Minibinder mutations against a thioredoxin-like protein

Target, a thioredoxin-like protein from Arcticibacter: MFKRIKMGFKYTHSLIDQGFTYAAYRKKIADQLAEQDSAQESVRKLLKYTDKNEVRMASIDKSLNLIPEVQHTFGNAKPVTWLVLTEGWCGDAASSVPIIAAIAAQFPEKINLRFYFRDENPELMDAHLTNGGKSIPKLIVLDESLRFLASWGPRPQVLQDQMDIWKAEYENDFSGLIRRVNAWYDEDRGVSIQKEIANMMDDLSAGQQPV

Starting binder, 68 residues: MSFDDLSEEDFLVVAEFLQQFFDGSISRDVFDAAIEIAERFGMDLEDFADEFRRYARRNGDLREFLDR

In silico complex, binder last:
Amino acid sequence: MFKRIKMGFKYTHSLIDQGFTYAAYRKKIADQLAEQDSAQESVRKLLKYTDKNEVRMASIDKSLNLIPEVQHTFGNAKPVTWLVLTEGWCGDAASSVPIIAAIAAQFPEKINLRFYFRDENPELMDAHLTNGGKSIPKLIVLDESLRFLASWGPRPQVLQDQMDIWKAEYENDFSGLIRRVNAWYDEDRGVSIQKEIANMMDDLSAGQQPV
Amino acid sequence: MSFDDLSEEDFLVVAEFLQQFFDGSISRDVFDAAIEIAERFGMDLEDFADEFRRYARRNGDLREFLDR
């Protein structure tokens, strides 16, 4: 009896195979930027954010160091499939997606990683709302049988908790708040994202084992 | 263009954008609409959001939409 089929969205091998690799995802975004003079109005409105985000992702690709907790967690993990809902214009995605990709690249025998544009995948997004919102990035973890295990996103929880404080402190300086959030990601250097994902995966291993 | 000229509909779009930003759940449609509204003022969205929040706080009838 397949209880997950009764509870919602069905993950299929076809869905997995249609997802982009990280390289293909990054190429799709680069192609959008290269086609500026033929861009649709909605793409044009977002081009400046996508361009800034490409710079950020490239910087993280070059500089990221994986923390020891990641090596410990995934050295013994059961194989999983990772689906990531994302968009090139999303700043939080730009700060998280390269880190997720770096973890998966270190453990290719353990993690089958696929990327999906949120706006092209409304049914997948609707199955993975955060507090009723279509939040991205969203990391979805499936087991070997493509059954849902857990999700992570859109932000590290430590940053989201800090946003509540900063909402008051930056009451009259929204531009300053944006800069502070970007500085937080730069100062964190991907450590909080890695810790939260590693902790999530450790919790899944403990919960899946008989006591 | 003056903030007094914002329609209630446009005001609510910008307020929704700010709420979605704080929640980490910005929708593409709200983001596009907020950018378009800011462009009518000749401003980047971030600068527009600064002025919008300042305007709404000075006008008590509008302040409640920022606290939703």
């Amino acid at each position: 009896m397949f209880k997950r089929i009764k509870m919602g969205f069905k993950y299929t091998h076809s869905l997995i195979d249609q997802g982009f690799t990280y390289a293909a995802y990054r190429k799709k975004i680069a192609d959008q930027l290269a086609e500026q003079d033929s861009a649709q109005e909605s793409v044009r409105k977002l081009l400046k954010y996508t361009d800034k985000n490409e710079v950020r992702m490239a910087s993280i690709d070059k500089s990221l160091n994986l923390i020891p907790e990641v090596q410990h967690t995934f050295g013994n993990a059961k194989p999983v499939t990772w689906l990531v809902l994302t968009e090139g214009w999303c700043g939080d995605a730009a700060s998280s997606v390269p880190i997720i990709a770096a973890i998966a690249a270190q453990f290719p025998e353990k993690i089958n990683l696929r990327f999906y544009f949120r706006d092209e995948n409304p049914e997948l997004m609707d199955a993975h709302l955060t507090n009723g919102g279509k939040s991205i990035p969203k990391l979805i973890v499936l087991d070997e049988s493509l059954r849902f295990l857990a999700s992570w996103g859109p932000r590290p929880q430590v940053l989201q908790d800090q946003m509540d404080i900063w909402k008051a402190e930056y009451e009259n300086d929204f531009s300053g708040l944006i800069r502070r959030v970007n500085a937080w990601y730069d100062e964190d250097r991907g450590v909080s994202i890695q810790k939260e994902i590693a902790n999530m995966m450790d919790d899944l291993s403990a919960g899946q084992q008989p006591v | 263009m003056s903030f007094d000229d914002l329609s209630e509909e446009d005001f609510l779009v910008v307020a929704e954008f700010l709420q979605q930003f704080f929640d980490g759940s910005i929708s593409r449609d709200v983001f596009d609409a907020a950018i378009e509204i800011a462009e009518r003022f000749g401003m980047d969205l971030e600068d527009f959001a600064d002025e919008f929040r300042r305007y709404a706080r000075r006008n008590g009838d509008l302040r409640e939409f920022l606290d939703r």

The binder's first helix lies against target Met163, Lys167, Phe174, Leu177 and Ile178, and the following loop meets target Arg118, Gly133 and Ser135. Helix 2 covers target Leu46, Tyr49 and Trp89, while helix 3 runs along the target stretch from Tyr170 to Ser175. All structures and changes in binding described here are computed, not measured.

The first design puts G24F into the starting binder, our initial baseline. Gly24, in the loop, makes a backbone hydrogen bond to target Ser135. Predicted binding is weaker. The binder can no longer be placed reliably, perhaps because the loop lacks room for a ring or needs glycine's backbone freedom.

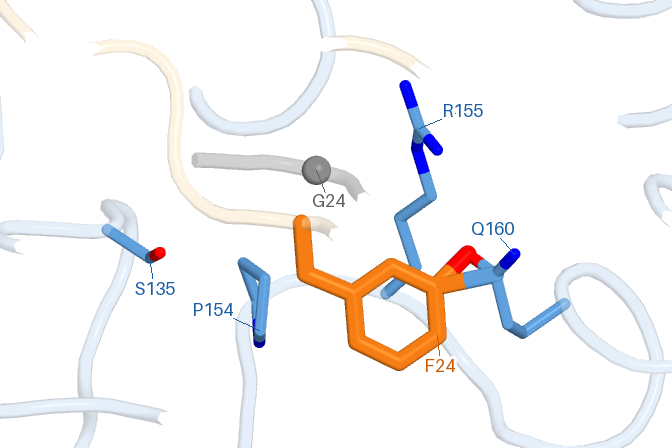
G24F near target Ser135, Pro154, Arg155 and Gln160, with the old residue in gray, the new one in orange and the target in blue. These views use one predicted model apiece and draw its polar contacts as dashes; a bond that most other predictions lack is treated as absent in the text.

D23V replaces a helix 1 aspartate that only grazes target Pro154, Arg155 and Gln160. Predicted affinity is about the same, so Asp23 stays. Valine also makes only glancing contact, which suggests this side chain contributes little.

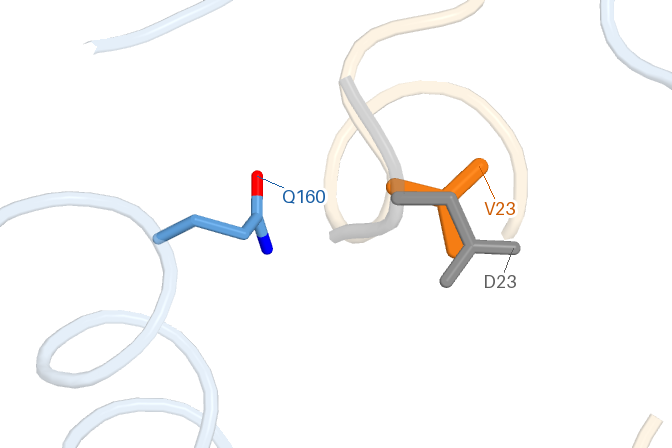
D23V beside target Gln160.

D50N alters helix 3, where Asp50 rests against target Phe174 and the like-charged Asp173, and hydrogen-bonds to target Phe174 and Ser175. The mutation is predicted to be neutral and is not kept. Asparagine bonds to the backbone of target Asp173 and Phe174, but the binder's bonds to Ser175 disappear. Relief of repulsion may offset that loss.

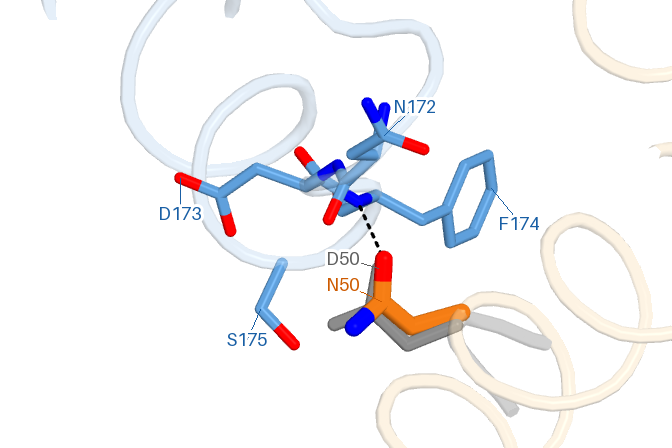
D50N with target Asn172, Asp173, Phe174 and Ser175.

D47A trims a helix 3 aspartate that hydrogen-bonds to target Ser175. Predicted binding hardly moves, and the baseline stands. Alanine scarcely reaches the serine, and binder Glu46 loses its bond there too. These bonds may be worth little more than bonds to water.

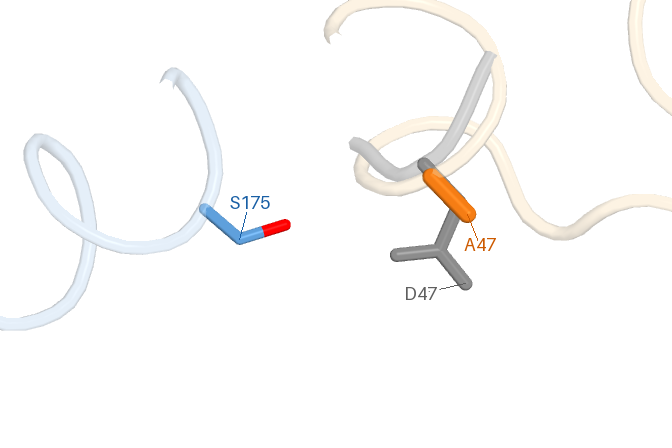
D47A beside target Ser175.

E39M changes a helix 2 glutamate with no lasting target contact. Predicted affinity stays level, and Glu39 remains. Methionine lies against target Glu41, Ser42 and Lys45, and binder Glu46 trades target Ser175 for Tyr49. The added contacts seem to rearrange the interface without net benefit.

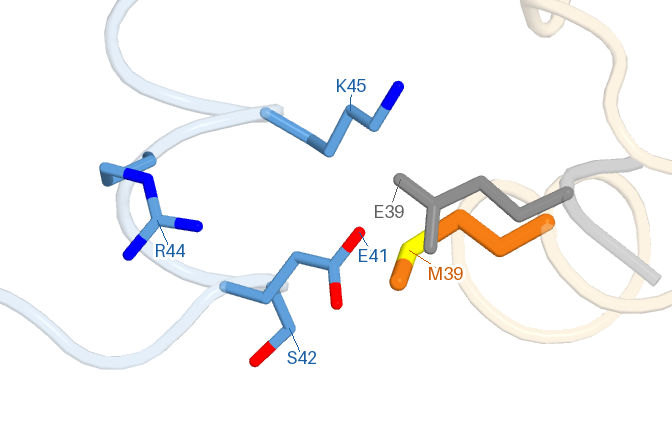
E39M with target Glu41, Ser42, Arg44 and Lys45.

R53L replaces a helix 3 arginine that leans on target Glu171 and hydrogen-bonds to the backbone of Tyr170 and Glu171. Predicted binding is much stronger, and this design becomes the baseline. Leucine settles against target Asn172, while the arginine's hydrogen bonds vanish along with those from binder Asp47 and Arg57. A compact nonpolar side chain may be cheaper to bury here than a flexible charged one, though the contacts alone do not explain so large a gain.

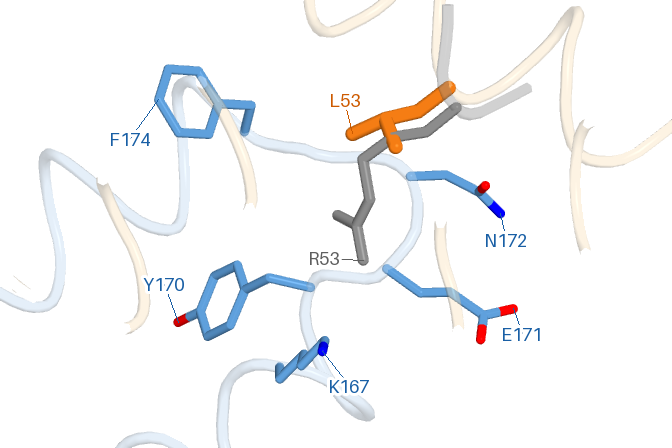
R53L among target Lys167, Tyr170, Glu171, Asn172 and Phe174.

L62Y is in helix 4, where Leu62 has no persistent contact with the target. The effect is predicted to be neutral, and leucine stays. Tyrosine finds no partner either, as expected away from the interface.

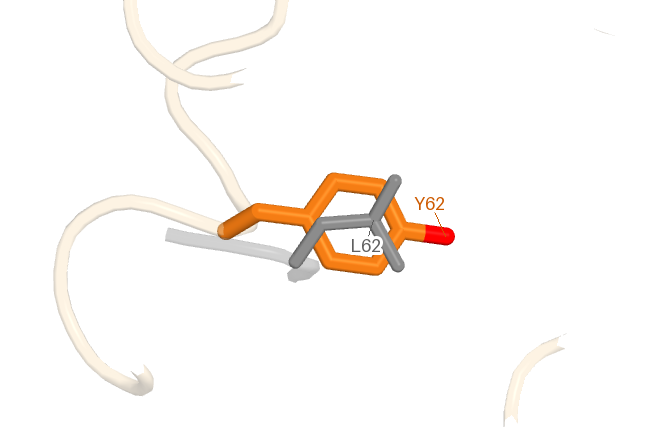
L62Y, with no target residue close enough to draw.

A15G removes a helix 1 methyl group that does not engage the target. Predicted affinity is essentially unchanged, so the baseline holds. Glycine makes no contact, although binder Gln19 gains a hydrogen bond to target Lys167. Any cost from glycine's poor helix propensity appears small or compensated.

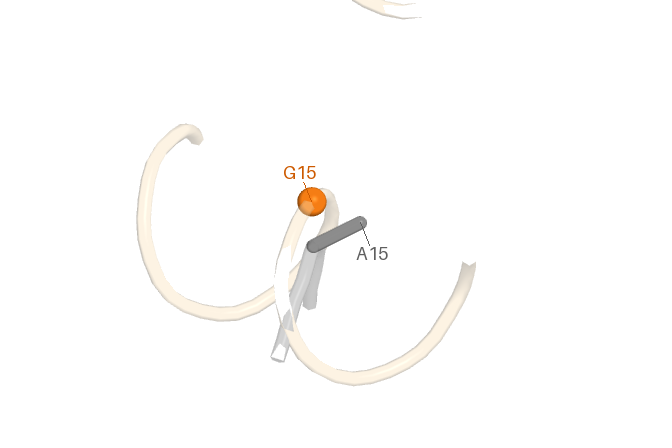
A15G, with no target residue nearby.

D50E lengthens the aspartate that sits against target Asp173 and hydrogen-bonds to Phe174 and Ser175. Predicted affinity decreases sharply, and the mutation is dropped. No dependable bound arrangement emerges. Since the similarly sized asparagine is tolerated on the earlier baseline, the likely problem is length, with the extra methylene pushing the carboxylate out of register with the target backbone.

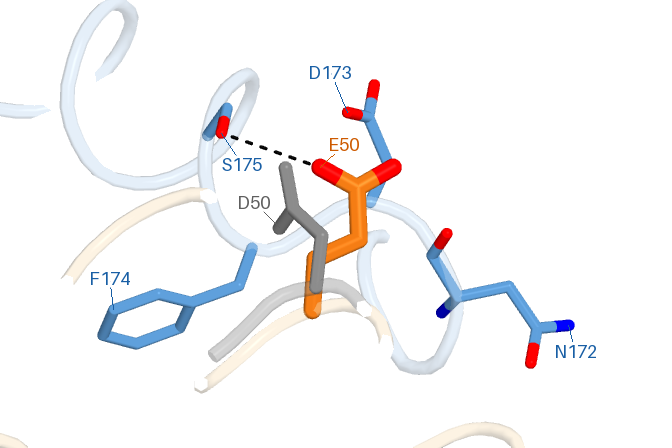
D50E with target Asn172, Asp173, Phe174 and Ser175.

S27E changes a loop serine that brushes target Trp89 and Arg118. The mutation is predicted to be beneficial and joins R53L in the baseline. Glutamate only skims Arg118, while binder Asp32 gains contact with target Ser42 and binder Glu39 no longer sits close to the like-charged target Glu41. No salt bridge to the arginine appears, so longer-range attraction or a small shift of helix 2 may be responsible.

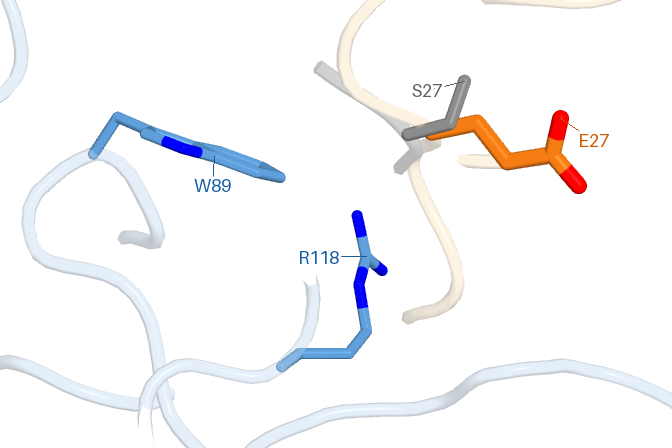
S27E near target Trp89 and Arg118.

F31H swaps the helix 2 ring that nestles among target Leu46, Tyr49 and Trp89. Predicted binding is far weaker, and Phe31 is retained. The binder's position on the target becomes uncertain. Histidine is smaller and more polar, and probably cannot satisfy its ring nitrogens in this hydrophobic patch.

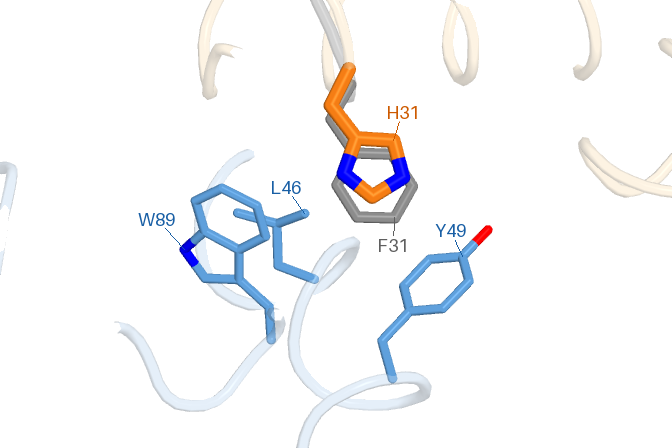
F31H among target Leu46, Tyr49 and Trp89.

D32V replaces the neighbouring aspartate, which touches target Ser42. Predicted affinity increases, making R53L/S27E/D32V the baseline. Valine keeps that contact and adds target Leu46, and binder Glu39 forms a salt bridge with target Lys45. Exchanging a carboxylate for a nonpolar group plausibly extends the hydrophobic contact around binder Phe31.

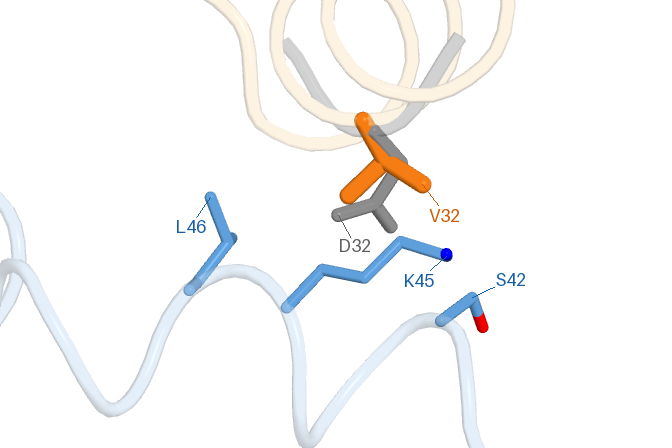
D32V with target Ser42, Lys45 and Leu46.

A49L enlarges a helix 3 alanine that rests on target Phe174. There is no clear change in predicted binding, and alanine stays. Leucine meets the same ring, which gains contact with binder Glu46 but loses binder Phe17. The extra bulk seems merely to redistribute packing.

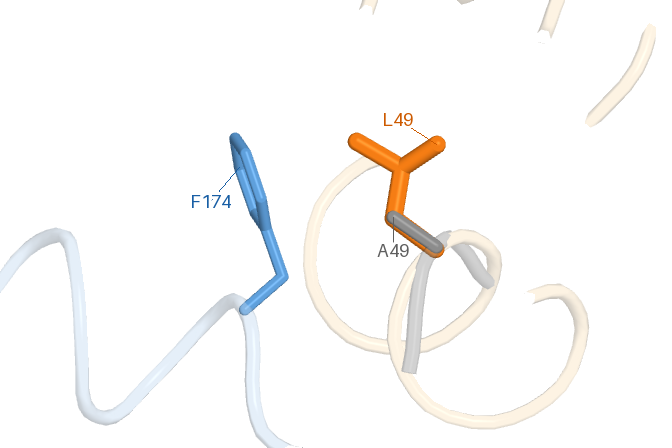
A49L beside target Phe174.

F21A removes a helix 1 ring lying against target Phe174, Leu177 and Ile178, from a residue whose backbone hydrogen-bonds to target Arg155. The mutation is predicted to be neutral and is not carried forward. Alanine keeps that bond and the Phe174 contact but loses Leu177 and Ile178, and binder Phe22 loses its bond to target Gln160. The contacts do not explain why this costs so little.

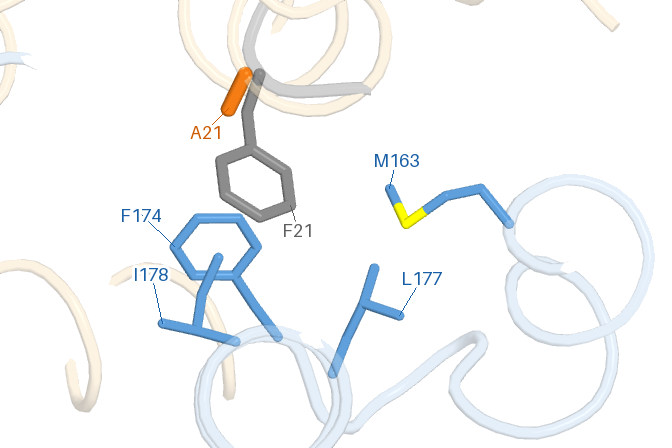
F21A among target Met163, Phe174, Leu177 and Ile178.

R57H replaces a helix 3 arginine that forms a salt bridge with target Glu171. Predicted affinity holds steady, leaving the baseline as it is. Histidine gives up the bridge and touches target Asn172 instead, possibly exchanging one modest interaction for another.

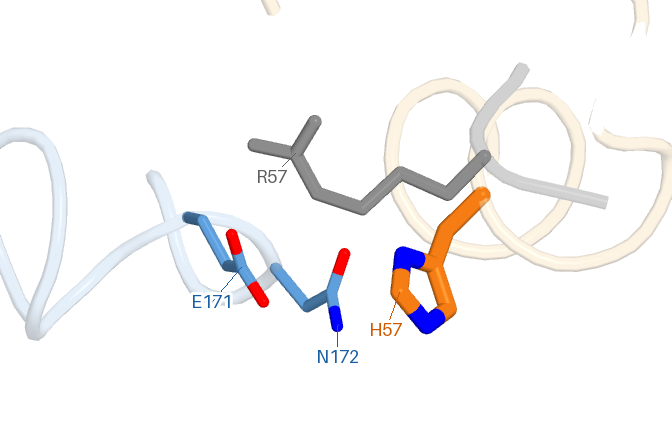
R57H near target Glu171 and Asn172.

F22L shrinks a helix 1 residue that contacts target Met163, Asp164 and Lys167, with backbone hydrogen bonds to target Arg155 and Gln160. Predicted binding is comparable, and Phe22 stays. Leucine keeps both bonds and the Lys167 contact, so backbone placement may matter more here than the ring.

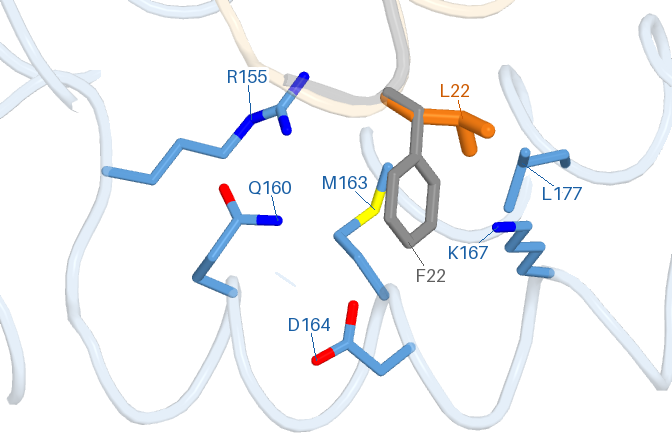
F22L with target Arg155, Gln160, Met163, Asp164, Lys167 and Leu177.

The best design overall is S27E/D32V/R53L, with a confidently modelled interface and much stronger predicted binding than the start.

Final binder: MSFDDLSEEDFLVVAEFLQQFFDGSIERDVFVAAIEIAERFGMDLEDFADEFLRYARRNGDLREFLDR

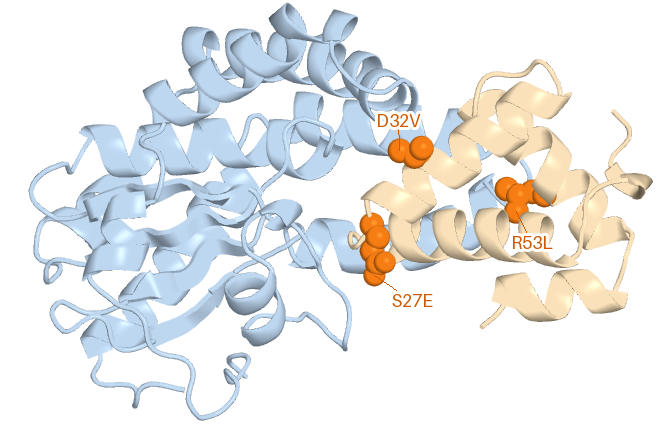
The final complex, with the target in pale blue, the binder in pale orange and the side chains of S27E/D32V/R53L as orange spheres.

The predictions favor a binder that covers target Leu46, Tyr49 and Trp89 with hydrophobic side chains, here Phe31 supported by Val32. Along target Asn172 to Ser175, they favor leucine over arginine at binder position 53, the largest single gain, and a short hydrogen-bonding residue at 50, either aspartate or asparagine. In the binder loop they favor glycine at 24, whose backbone pairs with that of target Ile136 in the final model, and glutamate at 27, near target Arg118.

The changes to avoid, all predicted to be deleterious, are a bulky ring at binder position 24, a polar ring at 31 and a longer acid at 50. Binder positions 21 and 22 each accept a smaller nonpolar residue when changed singly, and larger nonpolar contacts from 39 or 49 bring no predicted gain. Binder Phe17 and Leu18 on target Phe174, and binder Ile26 and Arg28 on target Trp89, also line the interface, but their preferences remain untested.